The target is a bacterial dTDP-3-amino-3,6-dideoxy-alpha-D-galactopyranose 3-N-acetyltransferase.

Target sequence: MKTIHPTSDVQSQNIGDGTVIWQFCVILKNAVIGKNCNINFNVFIENNVNIGNNVTIKPGVQIWDGITIEDNVFIGPNVTFTNDKHPVSQNKNFQLLETIVKSGASIGANSTILPGLIINENAIIGAGSVVTKDVPANENWLGNPARKK

Starting minibinder: SERLDREEIRQLNERYQDLVARAGDNPEHQALIEQVMEHIWDKGQDMSVDELRKYMLRAFRYVAERIR

In silico complex, binder last:
Amino acid sequence: MKTIHPTSDVQSQNIGDGTVIWQFCVILKNAVIGKNCNINFNVFIENNVNIGNNVTIKPGVQIWDGITIEDNVFIGPNVTFTNDKHPVSQNKNFQLLETIVKSGASIGANSTILPGLIINENAIIGAGSVVTKDVPANENWLGNPARKK
Amino acid sequence: SERLDREEIRQLNERYQDLVARAGDNPEHQALIEQVMEHIWDKGQDMSVDELRKYMLRAFRYVAERIR
């Protein structure tokens, strides 16, 4: 049984049991969210988004098209996934920049994640970081630009 | 049911993010924020949208006064 705060605009019907969606969230129609997630207040989730099981997303986060969040991930408050949708003015083909946050990773509050990166399994991003490269599994990164601690 | 406008939601988020910043790495302050958020969830289920907004602002002020 999922629980959705009545002030949230949840258009997706593909949300797993045990997931709780807090106040003032917007979740668009095609988003997929697994079981036992905690989607805190003022979170925006777009259409082409896949979120696994046991995910926590703290307040003020926007999850744009092309982002995949795997199981057991923690996204801290006000984390920014940058999504510069500037069309390539001289190239008619849109290139999808996919960001993947892999299982067990943790992203600290107020971090910025540049487009098209992979944050690998159990990686830990310290609060306030700016992540500009893929982060290897089980590593702790911090800073602007973020580097291995 | 009534809705909050974007500016009202932004104000709520601003207050919450200020609390997070004040708490930093202090676990007692982080726990107080979490306790208040749970209380807002429990008490706010039956409130009108405007009552909920006012309640949340009051609750955030309560925390701010205690984790200066």
């Amino acid at each position: 049984m999922k629980t959705i705060h009545p002030t949230s605009d949840v258009q997706s019907q593909n949300i797993g049991d045990g997931t709780v969606i807090w106040q003032f969230c917007v979740i668009l129609k095609n988003a997929v969210i697994g079981k036992n997630c905690n989607i805190n207040f003022n979170v925006f989730i777009e259409n082409n988004v896949n979120i696994g099981n046991n995910v926590t997303i703290k307040p003020g986060v926007q999850i744009w098209d092309g982002i995949t969040i795997e199981d057991n991930v923690f996204i801290g408050p006000n984390v920014t996934f940058t999504n510069d949708k500037h069309p390539v003015s001289q190239n008619k083909n849109f290139q999808l920049l996919e960001t993947i946050v892999k299982s067990g990773a943790s992203i600290g509050a107020n971090s910025t994640i540049l487009p098209g990166l992979i944050i690998n399994e159990n990686a830990i991003i310290g609060a306030g970081s700016v992540v500009t490269k893929d982060v290897p599994a089980n590593e702790n990164w911090l800073g602007n630009p973020a580097r291995k601690k | 049911s009534e809705r909050l406008d974007r500016e009202e939601i932004r104000q709520l988020n601003e207050r919450y993010q200020d609390l997070v910043a004040r708490a930093g790495d202090n676990p007692e302050h982080q726990a107080l924020i979490e306790q208040v958020m749970e209380h807002i969830w429990d008490k706010g289920q039956d409130m009108s949208v405007d009552e909920l907004r006012k309640y949340m602002l009051r609750a955030f002020r309560y925390v701010a006064e205690r984790i200066r």

All structures and binding effects described here were predicted by computation, and none was measured.

## Step 1: V49S and L52Q

Together, V49S and L52Q in the binder's third helix were predicted to weaken binding. L52 had packed against target F24. Glutamine kept that contact, reached target Q23 and hydrogen-bonded to target H5, while position 49 stayed marginal near target T7. Polar groups may be costly to bury beside the F24 ring, although the two effects were not separated. The starting design remained the template, the best design so far.

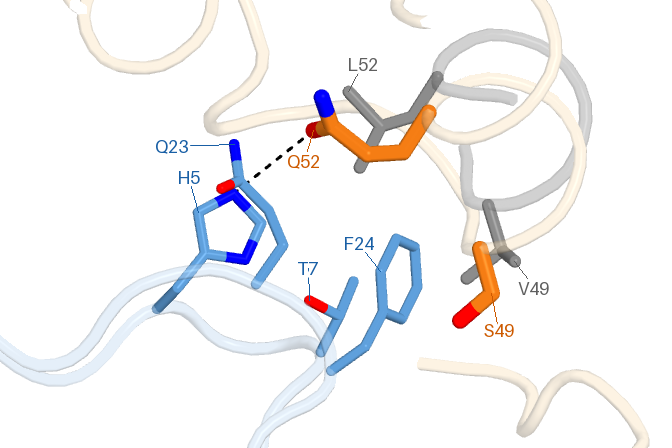
Binder L52Q and V49S beside target H5, T7, Q23 and F24, with old side chains in gray, new ones in orange and target residues in blue. Dashes in these pictures mark polar contacts in a single prediction; some don't hold up in repeat predictions, and the text doesn't count them.

## Step 2: L12A and E38M

The pair L12A and E38M was strongly disfavored by the calculation and was dropped. The variant could not be placed reliably on the target. L12, in helix 1, had rested on target F24, whereas E38, in helix 2, had only grazed target W22. Loss of the leucine's hydrophobic bulk is the likelier cause, but neither replacement was tested alone.

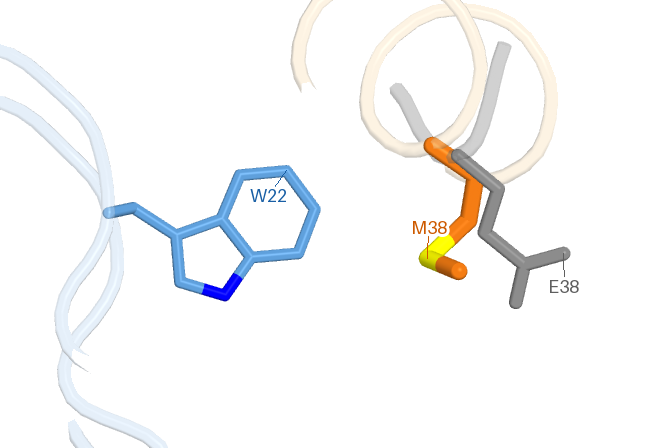
Binder E38M near target W22.

## Step 3: N13M

N13M in helix 1 left predicted binding about the same. Asparagine had made only glancing contacts, and the longer methionine packed against target F41, N42, P59 and G60. Meanwhile, binder Q17 exchanged its hydrogen bond to the target P59 backbone for one to target N110. The added packing brought no clear net benefit, and the template was unchanged.

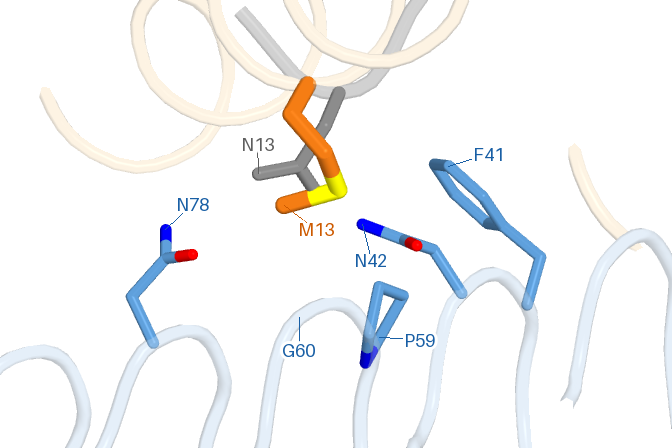
Binder N13M among target F41, N42, P59, G60 and N78.

## Step 4: I9L

I9L in helix 1 was predicted to strengthen binding. Both side chains packed against target F24 and N42, so the contacts alone did not explain the gain. Leucine branches farther from the backbone and generally suits a helix better, which may have allowed a more comfortable fit. The variant became the template.

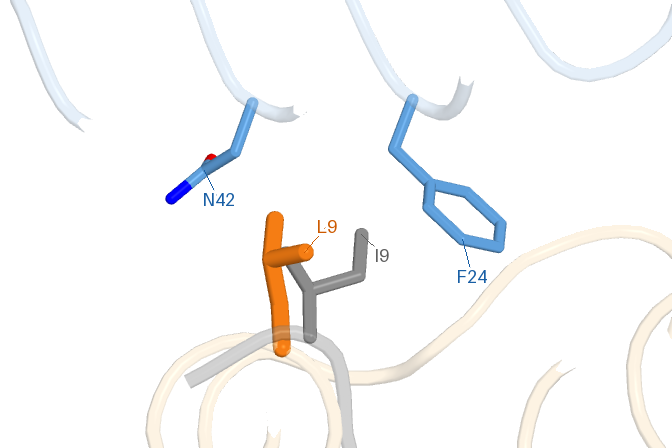
Binder I9L next to target F24 and N42.

## Step 5: Q17H and E34Q

With Q17H and E34Q, predicted binding was much weaker, and neither was kept. Histidine packed against target N78 and N110 but lacked the glutamine's hydrogen bond to the target P59 backbone. In helix 2, neutralizing E34 removed its salt bridge with target K58. New hydrogen bonds from binder N13 to the target's G60 backbone and N78 apparently did not compensate. The P59 bond had been lost harmlessly in step 3, so the missing charge pair or the rigid histidine ring seemed more suspect.

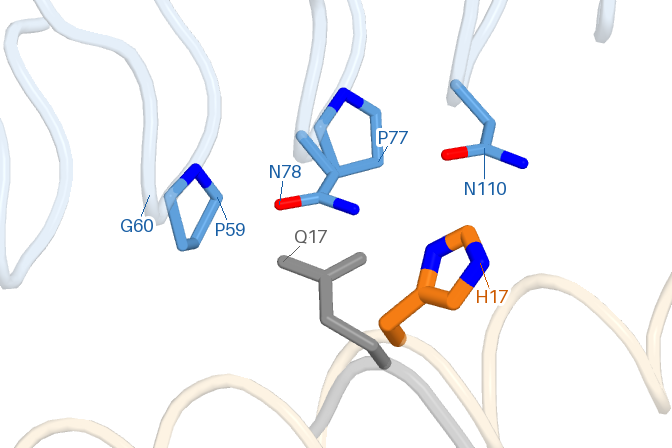
Binder Q17H with target P59, G60, P77, N78 and N110.

## Step 6: Y16V

Y16V in helix 1 was computed to be highly unfavorable and was discarded. Tyrosine had packed against target F41, P59 and P77, and the valine variant had no dependable binding pose. Aromatic rings pair well with both phenylalanine and proline, and valine was probably too short to span this patch.

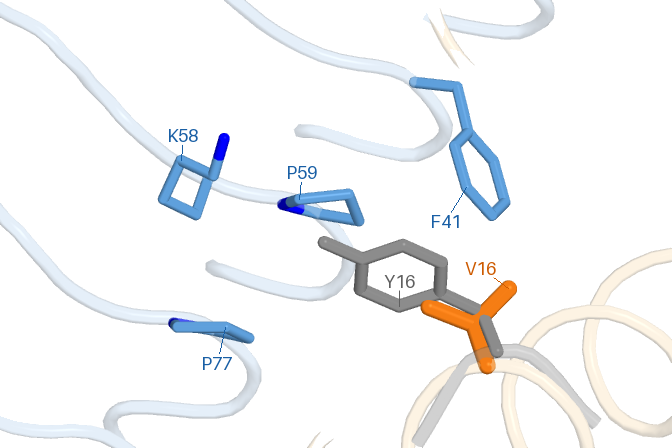
Binder Y16V, overlaid on the template's pose, with target F41, K58, P59 and P77.

## Step 7: L52V

L52V came out about level with the template in the prediction and was not adopted. Leucine had packed against target Q23 and F24; valine retained F24 and met target H5 and T7 instead of Q23. Other contacts shifted too, including a new salt bridge between binder E38 and target K2. The site appeared to tolerate a smaller hydrophobic residue.

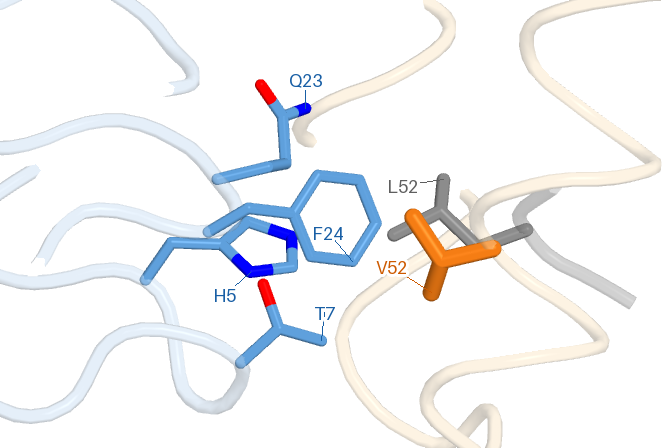
Binder L52V beside target H5, T7, Q23 and F24.

## Step 8: E38K and W41F

The helix 2 replacements E38K and W41F were favored by the calculation, and both entered the template. Phenylalanine covered the same target residues as tryptophan: T3, H5, V20 and W22. Lysine only brushed target W22, against which glutamate had packed. Elsewhere, binder Q17, V49 and M56 gained packing against target P77, T7 and Q23, respectively. The smaller ring may have let the binder settle differently, but the charge reversal could also have contributed.

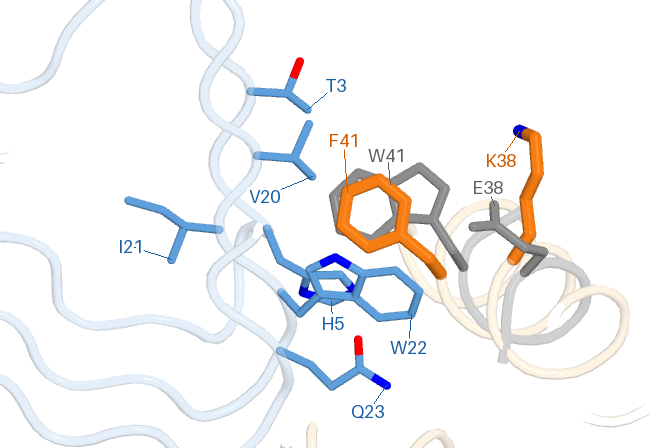
Binder W41F and E38K with target T3, H5, V20, I21, W22 and Q23.

## Step 9: N13M and F60V

Combining N13M with F60V was predicted to weaken binding sharply, so the template stood. Binder N13 had hydrogen-bonded to target N42, and F60, in helix 3, had packed against target F41. The variant yielded no reliable complex. Since N13M had been neutral in an earlier background, removal of the aromatic ring at position 60 was the more probable cause.

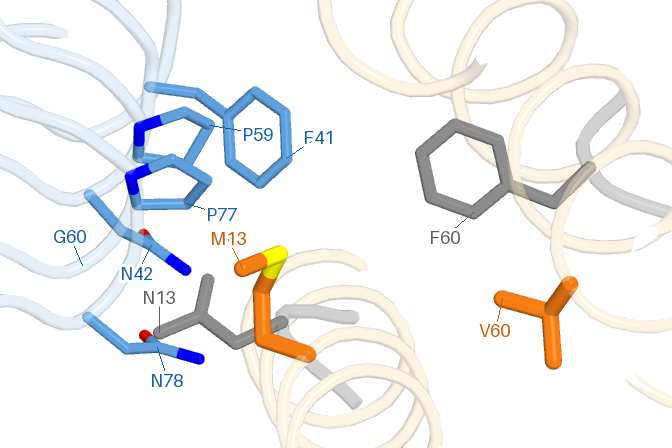
Binder N13M and F60V with target F41, N42, P59, G60, P77 and N78.

## Step 10: F41M and G44Y

The binder carrying F41M and G44Y came out far behind in the prediction and was set aside. Its placement on the target was uncertain. Flexible methionine may have substituted poorly for the flat ring that lay against target T3, H5, V20 and W22. Alternatively, tyrosine may have crowded the loop after helix 2, where glycine had just reached target H5.

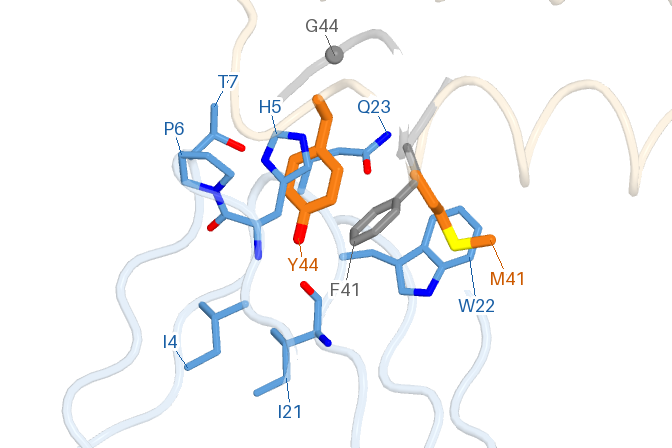
Binder F41M and G44Y, overlaid on the template's pose, with target I4, H5, P6, T7, I21, W22 and Q23.

## Step 11: V49P

V49P, near the start of helix 3, was computed to be unfavorable and was not retained at this step. Valine had packed against target T7, whereas proline only skimmed T7 and F24 of the target. Binder M56 also lost its contact with target Q23. Looser packing along this helix could account for the decline.

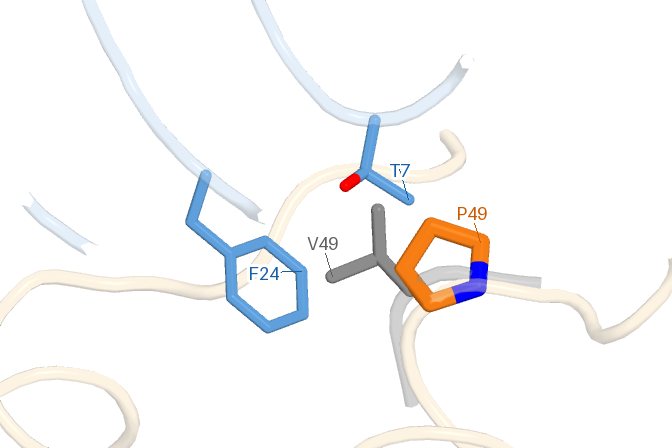
Binder V49P near target T7 and F24.

## Step 12: Q17M and V49P

Predicted binding was stronger with Q17M and V49P together, and both were carried forward. Glutamine had hydrogen-bonded to the target's P77 backbone and N110. Methionine gave up those bonds but kept the packing against target P77 and N78, and binder N13 gained a hydrogen bond to that N78. Proline again made little contact, and binder M56 lost its packing on target Q23 and F24. Because V49P alone had been disfavored, the gain pointed to Q17M, whose flexible nonpolar chain may suit the target's proline ring and cost less to bury.

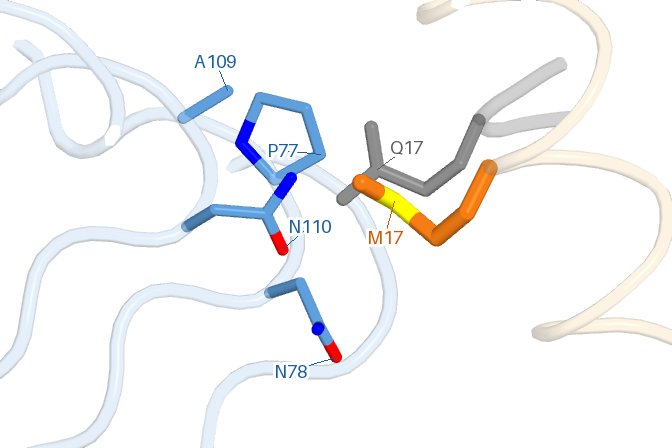
Binder Q17M beside target P77, N78, A109 and N110.

## Step 13: L12I and L52T

L12I with L52T was disfavored by the calculation, leaving the template as it was. Isoleucine kept target F24 and added target F41, while threonine kept target Q23 and F24 and added target T7. The backbone of binder G44 also gained a hydrogen bond to target H5. These contacts did not explain the loss. Both new residues are beta-branched and might suit their helices less well, although valine had been tolerated at position 52.

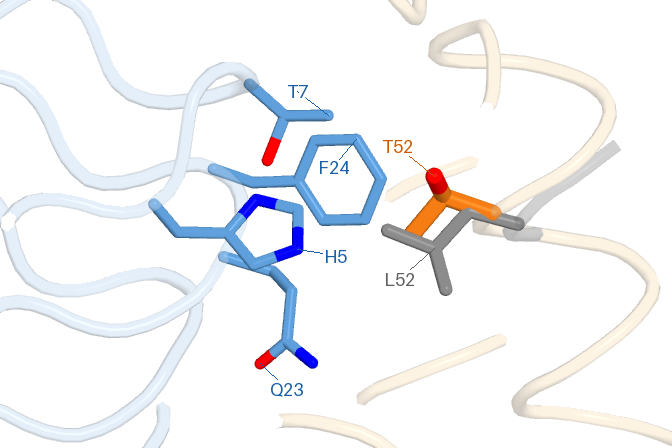
Binder L52T with target H5, T7, Q23 and F24.

## Step 14: Q45L and L52T

Q45L and L52T came out behind in the prediction and were not kept. In the loop after helix 2, leucine packed against target P6, which glutamine had scarcely reached. Threonine contacted target T7 and F24 but lost target Q23. As in steps 1 and 13, a polar group at position 52 accompanied a decline, suggesting a preference for nonpolar side chains, though a second replacement was present each time.

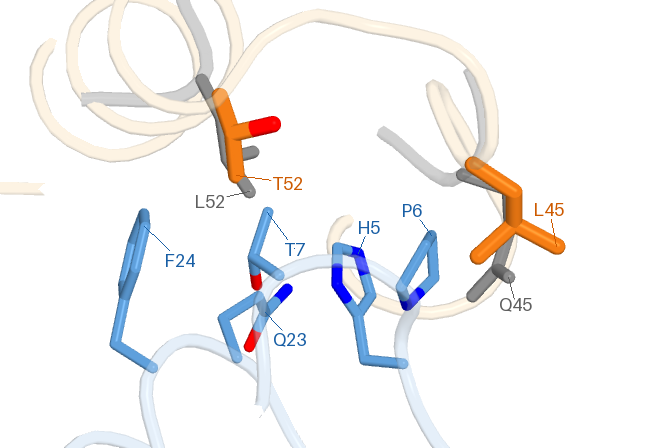
Binder L52T and Q45L with target H5, P6, T7, Q23 and F24.

## Step 15: I40L and G44S

Predicted binding was far weaker after I40L and G44S, and the pair was dropped. Position 40, in helix 2, stayed in slight contact with target Q23, as did position 44 with target H5. Binder R3 lost its salt bridge with target D9. The local contacts offered little explanation for so large an effect; altered packing within the binder was one possibility.

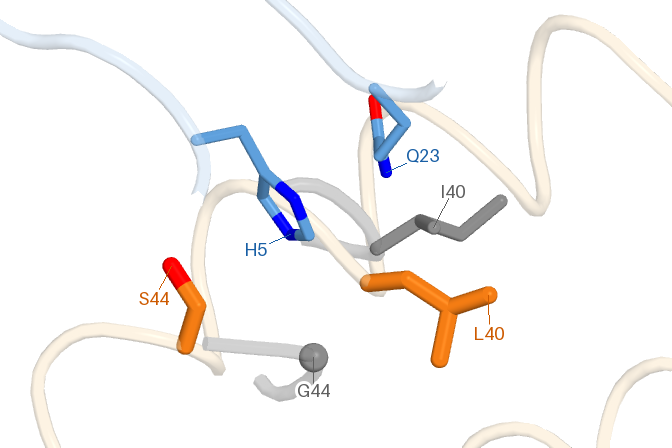
Binder G44S and I40L near target H5 and Q23.

## Step 16: R66E

R66E, near the end of helix 3, was predicted to weaken binding and was not adopted. Neither residue made a persistent contact with the target. The charge reversal may have affected the helix or longer-range electrostatics, but the interface showed no direct cause.

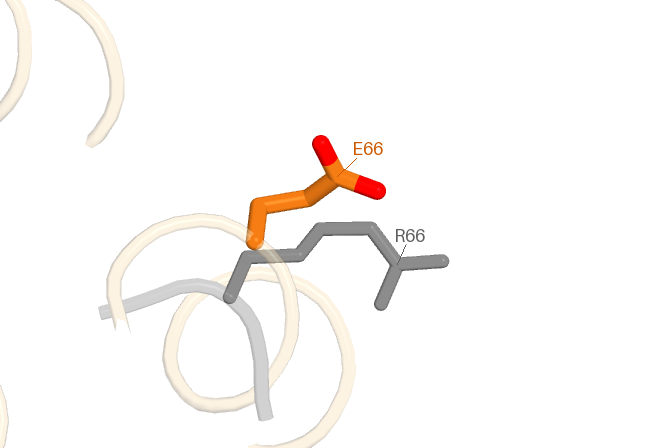
Binder R66E, with no target residue close enough to be drawn.

## Step 17: N13M and G44S

N13M with G44S was computed to be favorable, and the variant became the template. Methionine traded the asparagine's hydrogen bond to target N78 for packing across target F41, N42, P59, G60 and N78. Serine hydrogen-bonded to target H5, which it had not done in step 15. Binder R3 and M56 also gained packing against target D9 and Q23, respectively. Both replacements had appeared earlier without a gain, so the benefit seemed to depend on context and could not be assigned to either alone.

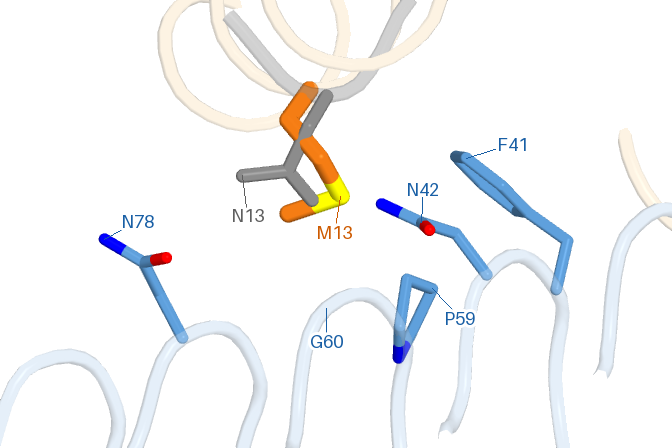
Binder N13M with target F41, N42, P59, G60 and N78.

## Step 18: Q45L and D50M

Q45L and D50M were disfavored by the calculation, and the template was retained. Leucine packed against target H5 and P6, which glutamine had only grazed, while position 50, in helix 3, remained away from the target. Binder L9 lost its contact with target N42, and binder M56 its contact with target Q23. The new packing at the edge may have come at the expense of fit elsewhere.

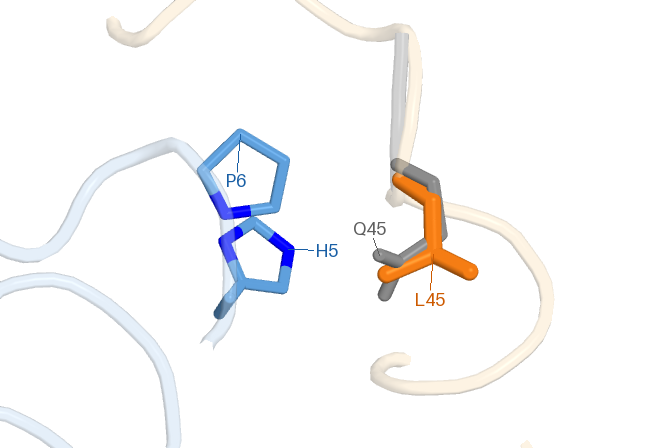
Binder Q45L beside target H5 and P6.

## Final design and target preferences

The best design overall came from step 17 and carried I9L, N13M, Q17M, E38K, W41F, G44S and V49P. Its predicted binding was much stronger than that of the starting design, and its interface was modelled with confidence.

Final sequence: SERLDREELRQLMERYMDLVARAGDNPEHQALIEQVMKHIFDKSQDMSPDELRKYMLRAFRYVAERIR

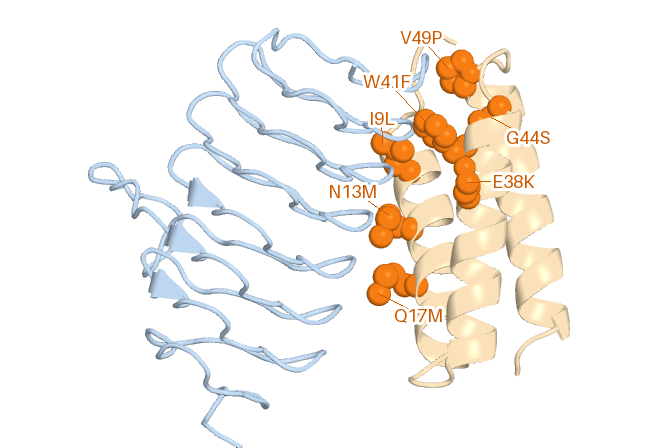
The final complex, with the target in pale blue, the binder in pale orange and side chains that differ from the start as orange spheres.

The predictions favored broad hydrophobic coverage of the target's loops. Target F24 was met by binder L4, L9, L12, L52 and M56, with leucine preferred over isoleucine at position 9 and valine tolerated at position 52. Target F41, P59 and P77 called for a large side chain at binder position 16, supplied by tyrosine and supported by M13, M17, V20 and F60. The patch around target V20 and W22 suited an aromatic ring at binder position 41, with M37 alongside. Polar contacts completed the interface: binder R3 and E34 formed salt bridges with target D9 and K58, and binder S44 hydrogen-bonded to target H5.

The calculations argued most clearly against shrinking binder Y16 to valine, and also against R66E and against V49P on its own. On the weaker evidence of paired replacements, they disfavored shrinking binder L12 or F60, neutralizing E34, losing the ring at position 41, and placing tyrosine at 44, leucine at 40 or 45, or a polar residue at 52. Additional contacts did not by themselves ensure stronger predicted binding.